Mutations in a minibinder against a Cupin 2 barrel protein

The target was a Cupin 2 conserved barrel domain-containing protein from Actinomycetota.

Target sequence: MHVSTSDLPIKMNALGAVARHQGDFGTAFGTLAAEHLVLATGVDVAPLLAGLDDGLCFAPHWGYLIRGRVVVTYGDGSTEVCDAGQCVHWPAGHTVRVEDEAEIVMFSPAAEHHAVMNHMLGVLATIPA

Starting binder sequence: SREARTLSAIEGLIKSFAEAKSVKFLEELLSRLQNNDASPENRATAERLKRMARRAIAEIRAQ

Structure prediction before any mutation:
């Protein structure tokens, strides 16, 4: 799912404090890892996920898209376009392709994220720079 | 095998970067394929991927 920051409901607007809040934004588990991603146009995670079950990332992600545009594809074939200025939640079972160079801050369950990242690094390790 | 999986992943990346017209990363993938000898069972696939990347670069530059 995604929501523009301006579309988040106002919960507080007083004395120079503006807080926007949405309570239903997916379910998180345990310890979180944080990421800062800069992804060039044309980056596609799907080829790097080959060998995982269904070829999909099993780590759910929560984050903020600082700039750019990405397309998320889910196991049922549905797609979601995410744009700059949006909070995002990508449930487990997704791939991501970059349409416009993207900068993202992302939080994910640490163990699942570590396993997916190690898988992708393992795919790339056969052809080092 | 792990090598076959990697070459399959590289094919997907070549296609995605070709669609994005990213000569920079097509050249990076090509360089990596050129600098890393494939095992005998995957050599034909690796050569096909090099040709694919070169063709994509040439097509983008001709536009």
């Amino acid at each position: 799912m995604h929501v523009s920051t301006s579309d988040l409901p106002i919960k507080m607007n007083a004395l120079g404090a503006v807080a926007r809040h949405q309570g239903d934004f997916g379910t998180a588990f345990g310890t979180l890892a944080a990421e800062h991603l800069v992804l060039a146009t044309g980056v596609d995670v799907a080829p790097l996920l080959a060998g995982l079950d269904d070829g999909l990332c099993f780590a759910p992600h929560w984050g903020y898209l600082i700039r750019g545009r990405v397309v998320v594809t889910y196991g049922d074939g549905s797609t979601e376009v995410c744009d700059a200025g949006q909070c995002v939640h990508w449930p487990a079972g997704h791939t991501v392709r970059v349409e416009d160079e993207a900068e993202i801050v992302m939080f994910s369950p640490a163990a699942e994220h570590h396993a997916v990242m190690n898988h992708m690094l393992g795919v790339l390790a056969t052809i080092p720079a | 095998s792990r090598e076959a999986r990697t070459l399959s992943a590289i094919e997907g990346l070549i296609k995605s970067f070709a669609e994005a017209k990213s000569v920079k990363f097509l050249e990076e993938l090509l360089s990596r394929l050129q600098n890393n000898d494939a095992s005998p069972e995957n050599r034909a696939t690796a050569e096909r991927l090099k040709r694919m990347a070169r063709r994509a670069i040439a097509e983008i530059r001709a536009q």

All structures and binding outcomes here were predicted computationally rather than measured.

Trial 1 made F25->L in the binder's second helix, and the variant was predicted to engage the target less tightly than the starting design, which served as the first running best. F25 had rested against target A40, but with leucine the complex could not be modelled reliably. Since leucine is also hydrophobic, the breadth of the aromatic ring probably mattered. F25 was kept.

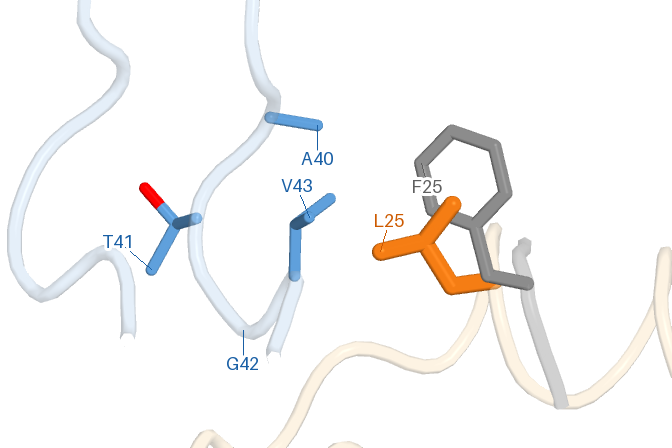
The binder's F25->L mutation near target A40, T41, G42 and V43, with the old side chain gray, the new one orange and target residues blue. The close-ups each come from a single predicted structure, whose polar contacts are dashed; the text counts only contacts that most of the models share.

Trial 2 placed A9->Y in the first helix, which appeared to leave predicted affinity much lower. The methyl group of A9 had sat against the ring of target P47, whereas the tyrosine variant had no well-defined bound position. Alanine lets a helix approach a surface closely, and a bulky ring may have prevented that approach. The starting design remained the running best.

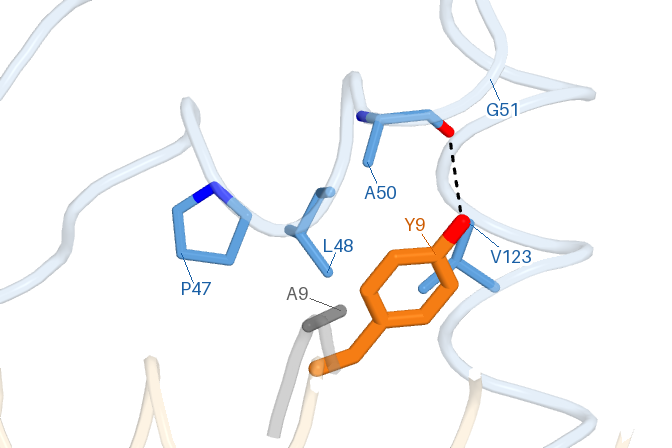
A9->Y in the binder, beside target P47, L48, A50, G51 and V123.

When R32->Y was made in the second helix for trial 3, predicted binding went down. R32 had lain along target I127, P128 and A129 and formed a hydrogen bond to the I127 backbone. No dependable complex emerged for the variant, but a rigid tyrosine would plausibly follow the end of the target chain less well than a long, flexible arginine. The mutation was dropped.

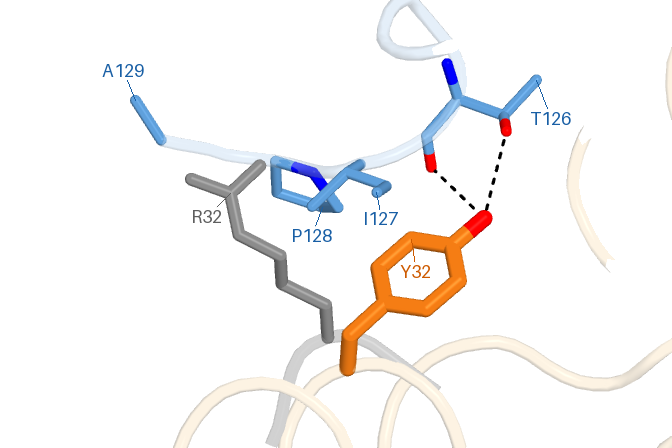
The binder's R32->Y mutation, with target T126 through A129.

Trial 4 combined L13->Y and A20->M in the first helix, and according to the prediction this variant bound far worse than the running best. Binder L13 had touched target P47, and binder A20 had touched target T41. Both replacements added bulk, so crowding was a reasonable explanation, although the variant's placement was uncertain and the two effects could not be separated. Neither mutation was retained.

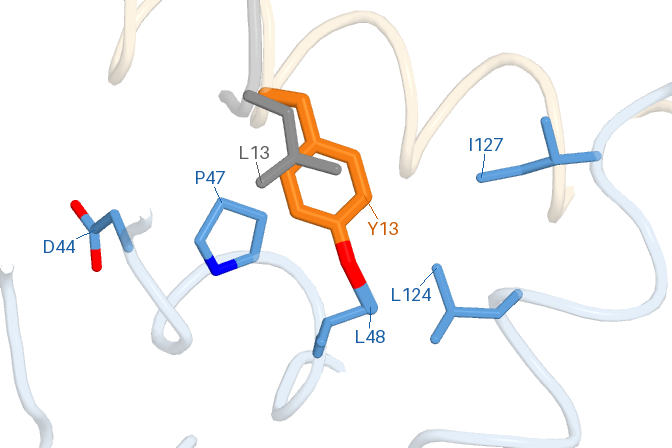
L13->Y in the binder, among target D44, P47, L48, L124 and I127.

In trial 5, the binder bearing T6->A in the first helix and S22->N in the following loop was predicted to engage the target more tightly than the running best. T6 had contacted target V123, T126 and I127, with hydrogen bonds to T126 and the V123 backbone. A6 kept only the packing against T126. S22 had lacked a steady partner, whereas the longer N22 formed a hydrogen bond to the backbone of target T41.

Elsewhere, binder N36 gained a hydrogen bond to the backbone of target A129 and lost contact with I127. Binder R5 left target A50, and binder R32 lost its backbone bond to target I127. The new bond from N22 may have helped, as may alanine's preference for helices, but neither mutation was tested alone. Both were carried forward.

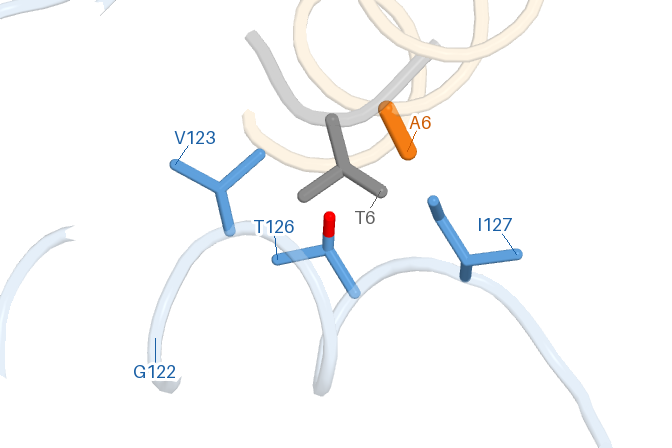
The binder's T6->A mutation, beside target G122, V123, T126 and I127.

Trial 6 introduced G12->A in the first helix, which seemed to leave computed affinity lower. G12 had only grazed target P47, and the added methyl group packed against it. Closer packing and a better helix-forming residue would ordinarily be expected to help, so the contacts did not explain the result. Glycine stayed.

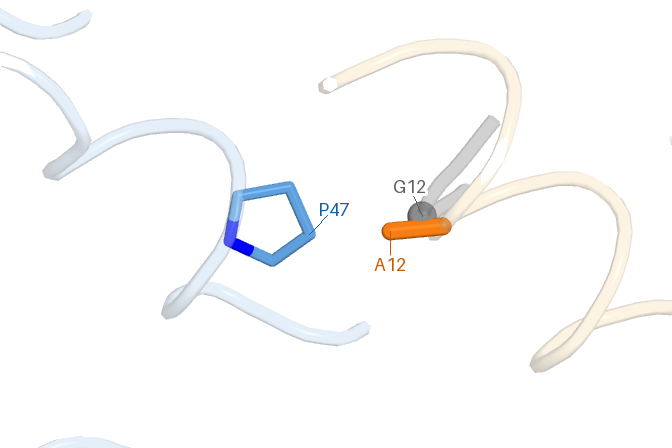
G12->A in the binder, opposite target P47.

With R2->Q near the start of the first helix in trial 7, modelled binding went up. Arginine and glutamine both lay against target T126, and the differences appeared elsewhere. Binder R5 regained target A50, binder R32 recovered its hydrogen bond to the backbone of target I127, and binder N36 returned to I127 while giving up its bond to target A129. The shorter, uncharged side chain may have let this end of the binder settle more favorably. Q2 joined the running best.

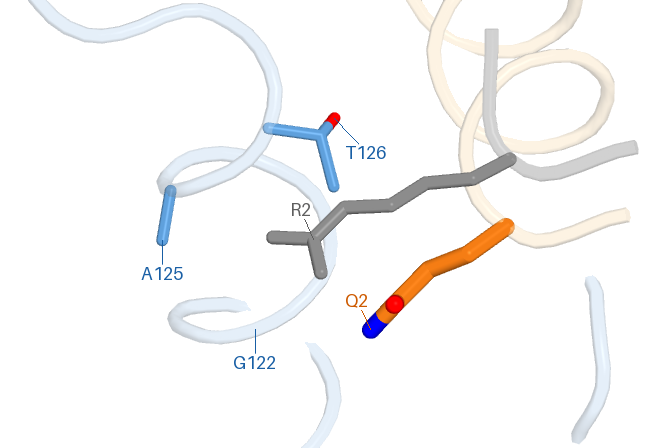
The binder's R2->Q mutation, near target G122, A125 and T126.

Trial 8 paired G12->V with N36->L, in the loop after the second helix, and the prediction had this variant binding worse than the running best. V12 pressed against target P47, as alanine had. L36 still touched target I127 but lost asparagine's contact with P128 and its hydrogen bond to that residue's backbone, which a leucine side chain cannot supply. Binder L13 gained contact with target D44, and binder N35 bonded to the backbone of target A129. Either mutation could have caused the decline, and both were discarded.

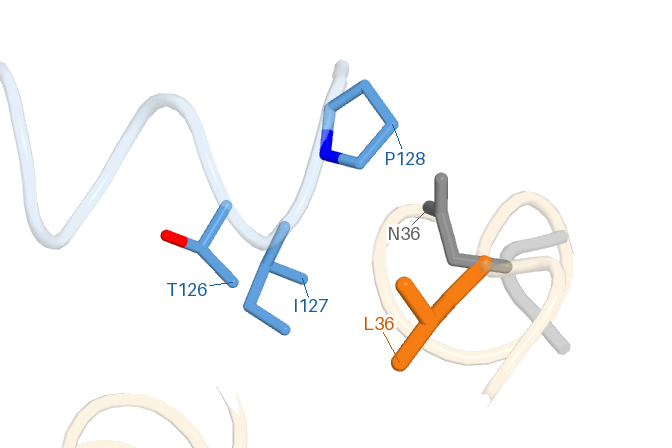
N36->L in the binder, with target T126, I127 and P128.

In trial 9, the binder bearing S16->G in the first helix was predicted to hold the target far less tightly than the running best. S16 had formed a hydrogen bond to the backbone of target G42, which glycine scarcely reached. Binder N36 also lost contact with target I127. The serine hydroxyl probably served as an anchor on exposed backbone, and glycine may additionally have loosened the helix. S16 was retained.

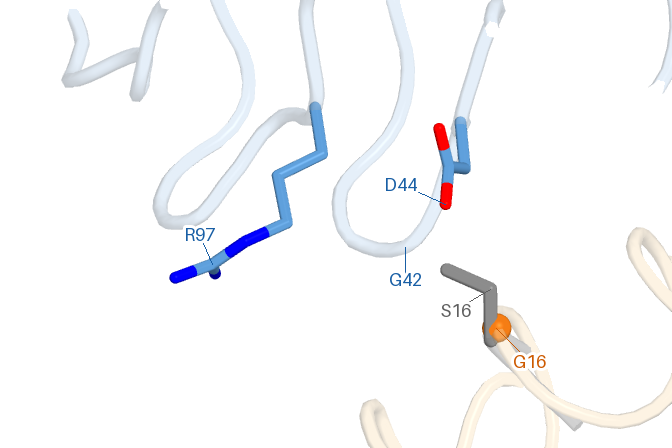
The binder's S16->G mutation, near target G42, D44 and R97.

Trial 10 made R5->K and F17->H, both in the first helix, and these appeared to leave predicted affinity much lower. R5 had leaned on target A50, while F17 had covered target G42 and V43. The variant could not be positioned with confidence. Lysine preserved the charge with less reach, and histidine offered a smaller, more polar ring to a largely nonpolar patch, so either could have been responsible. The running best was unchanged.

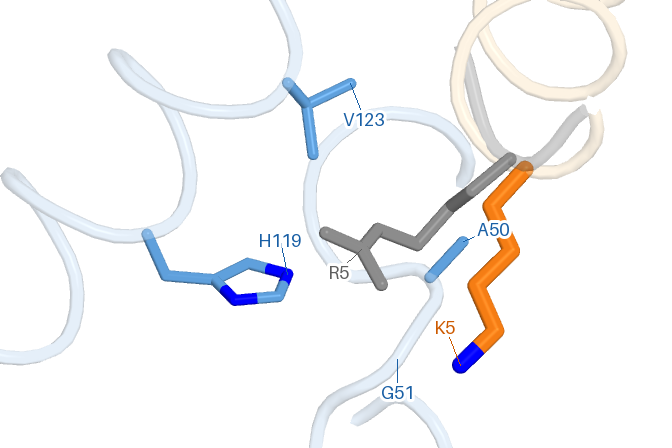
R5->K in the binder, beside target A50, G51, H119 and V123.

When R5->Q was made together with S16->G in trial 11, computed binding fell sharply. Q5 only brushed target A50, V123 and T126, and G16 again lacked the bond to target G42. Binder A9 lost target P47 and binder R32 lost its hold on target I127, although binder N36 gained a hydrogen bond to the backbone of target A129. Because S16->G had been very costly alone, this trial said little about glutamine at position 5. Neither mutation was kept.

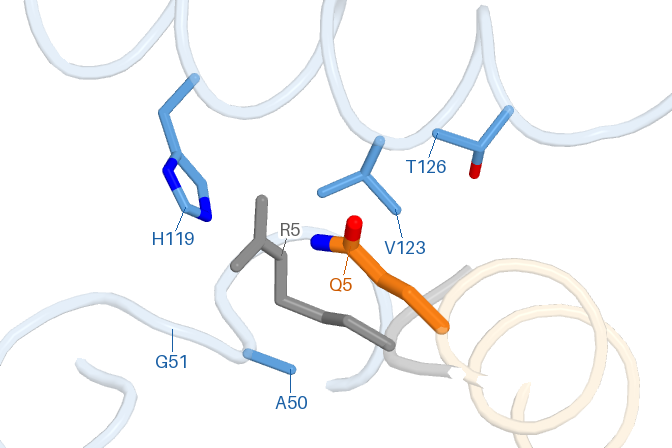
The binder's R5->Q mutation, with target A50, G51, H119, V123 and T126.

Trial 12 combined A9->D and F17->T, and by the prediction the variant bound far worse than the running best. A9 had met target P47 and F17 had met target G42 and V43, but no trustworthy arrangement was found for their replacements. Aspartate would bring a charge against a nonpolar proline, and threonine would cover much less surface than phenylalanine. Both were plausible causes, and both were set aside.

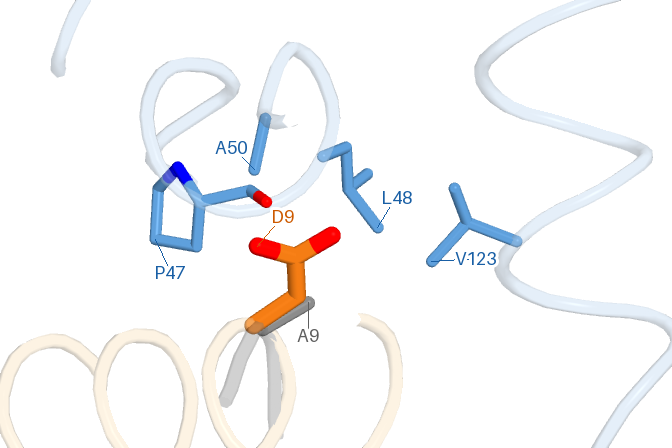
A9->D in the binder near target P47, L48, A50 and V123, with the variant overlaid on the earlier design's pose.

In trial 13, the binder bearing A20->Q, late in the first helix, was expected to engage the target much less tightly than the running best. A20 had fitted against target T41, whereas Q20 contacted target G42 and bonded to its backbone. Binder S16 exchanged its own bond with G42 for a bond and packing with target D44, and binder F25 gained contact with G42. Further along, binder R5 and A9 lost target A50 and P47, respectively. The longer side chain apparently shifted the helix, making local contacts at the expense of established ones. A20 stayed.

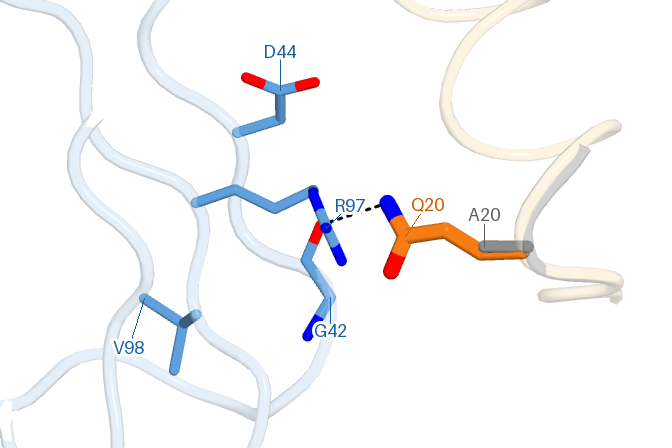
The binder's A20->Q mutation near target G42, D44, R97 and V98, with the old binder overlaid on the new pose.

Trial 14 introduced A9->M and N36->Y, which seemed to leave modelled affinity far lower. A9 had adjoined target P47, and N36 had touched target I127 and P128 while bonding to the P128 backbone. The variant's binding geometry remained unresolved. Crowding at position 9 would agree with the tyrosine and aspartate variants there, but a cost from Y36 could not be excluded. Neither mutation went forward.

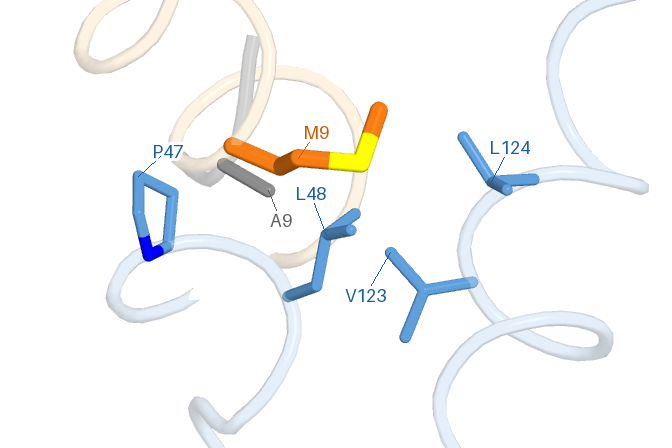
A9->M in the binder, among target P47, L48, V123 and L124.

With R5->Y and N22->L in trial 15, predicted binding dropped steeply. R5 had rested on target A50, and N22 had bonded to the backbone of target T41. No reliable model of the new contacts was obtained. Leucine has no side-chain amide to make that bond, and tyrosine may have fitted poorly where a flexible arginine had lain, but their shares of the loss were unknown. R5 and N22 were kept.

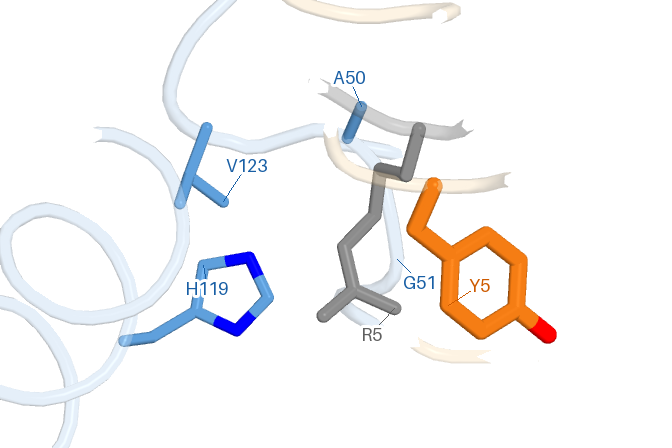
The binder's R5->Y mutation, beside target A50, G51, H119 and V123.

Trial 16 made N36->H alone, and according to the prediction this variant bound better than the running best. H36 kept the contact with target I127 but gave up the packing and hydrogen bond at P128. Binder A6 and L7 now also met I127, while binder R32 stopped packing against it and gained a hydrogen bond to the backbone of target L124. The flat, polar ring may have helped seat I127 against the first helix, and the bond to P128 was evidently dispensable. H36 entered the running best.

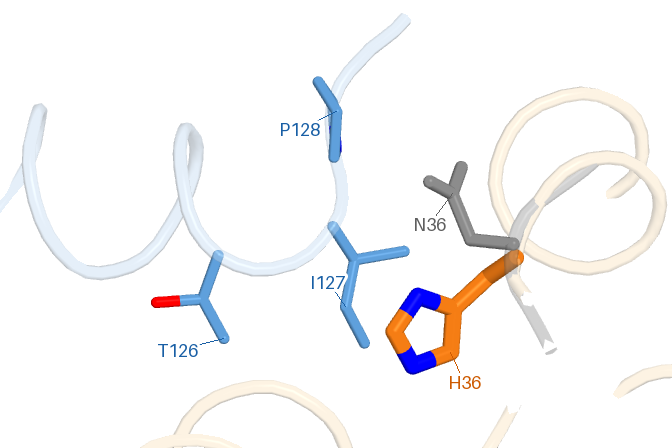
N36->H in the binder, near target T126, I127 and P128.

Trial 17 changed the same loop position by H36->I, which appeared to leave predicted affinity much lower. I36 lay against target P128 instead of I127. Binder A6 and L7 lost I127 too, and binder R5 lost target A50. Renewed packing of binder R32 against I127 and a hydrogen bond from binder N35 to the backbone of target A129 did not compensate. The branched, nonpolar side chain probably positioned the target's tail less favorably than histidine had. H36 was retained.

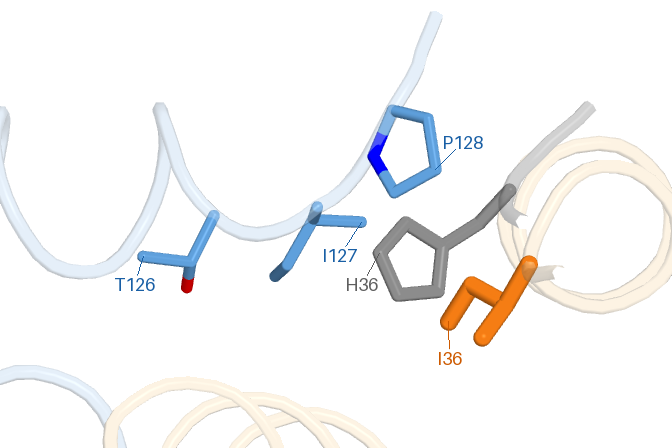
The binder's H36->I mutation, with target T126, I127 and P128.

The best design overall was that of trial 16, which carried R2->Q, T6->A, S22->N and N36->H. It was predicted to bind far better than the starting design, and its interface was modelled with confidence.

Final binder sequence: SQEARALSAIEGLIKSFAEAKNVKFLEELLSRLQNHDASPENRATAERLKRMARRAIAEIRAQ

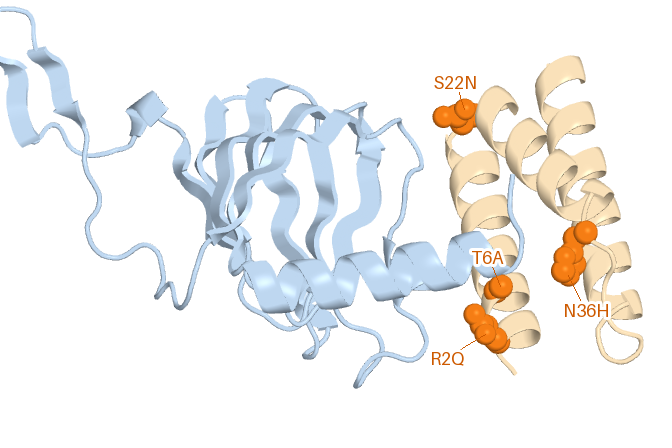
The whole final complex, with the target pale blue, the binder pale orange and the side chains that differ from the start as orange spheres.

Taken together, the predictions favored a binder whose first helix lay close against the target, with small residues at A9, G12 and A20 and a hydrophobic L13 over target P47 and L48. Along the target loop from A40 to V43, they favored aromatic rings at binder F17 and F25, and short polar side chains at S16 and N22 to bond with the backbone of target G42 and T41. Binder R5 lay over target A50 and G51. The support for R5, L13, F17 and N22 was less direct, since these positions were changed only in pairs.

At the target's C-terminal end, the predictions favored a neutral binder Q2 bonding to target T126, with binder A6, L7, I10 and H36 gathered around target I127. The long binder R32 supplied hydrogen bonds to the backbone of target L124 and I127. The predictions disfavored larger side chains at binder positions 9, 12 and 20, glycine at 16, leucine at 25, tyrosine at 32 and isoleucine at 36. An added local contact was not in itself a gain, and each side chain had to be judged by how the rest of the interface fitted around it.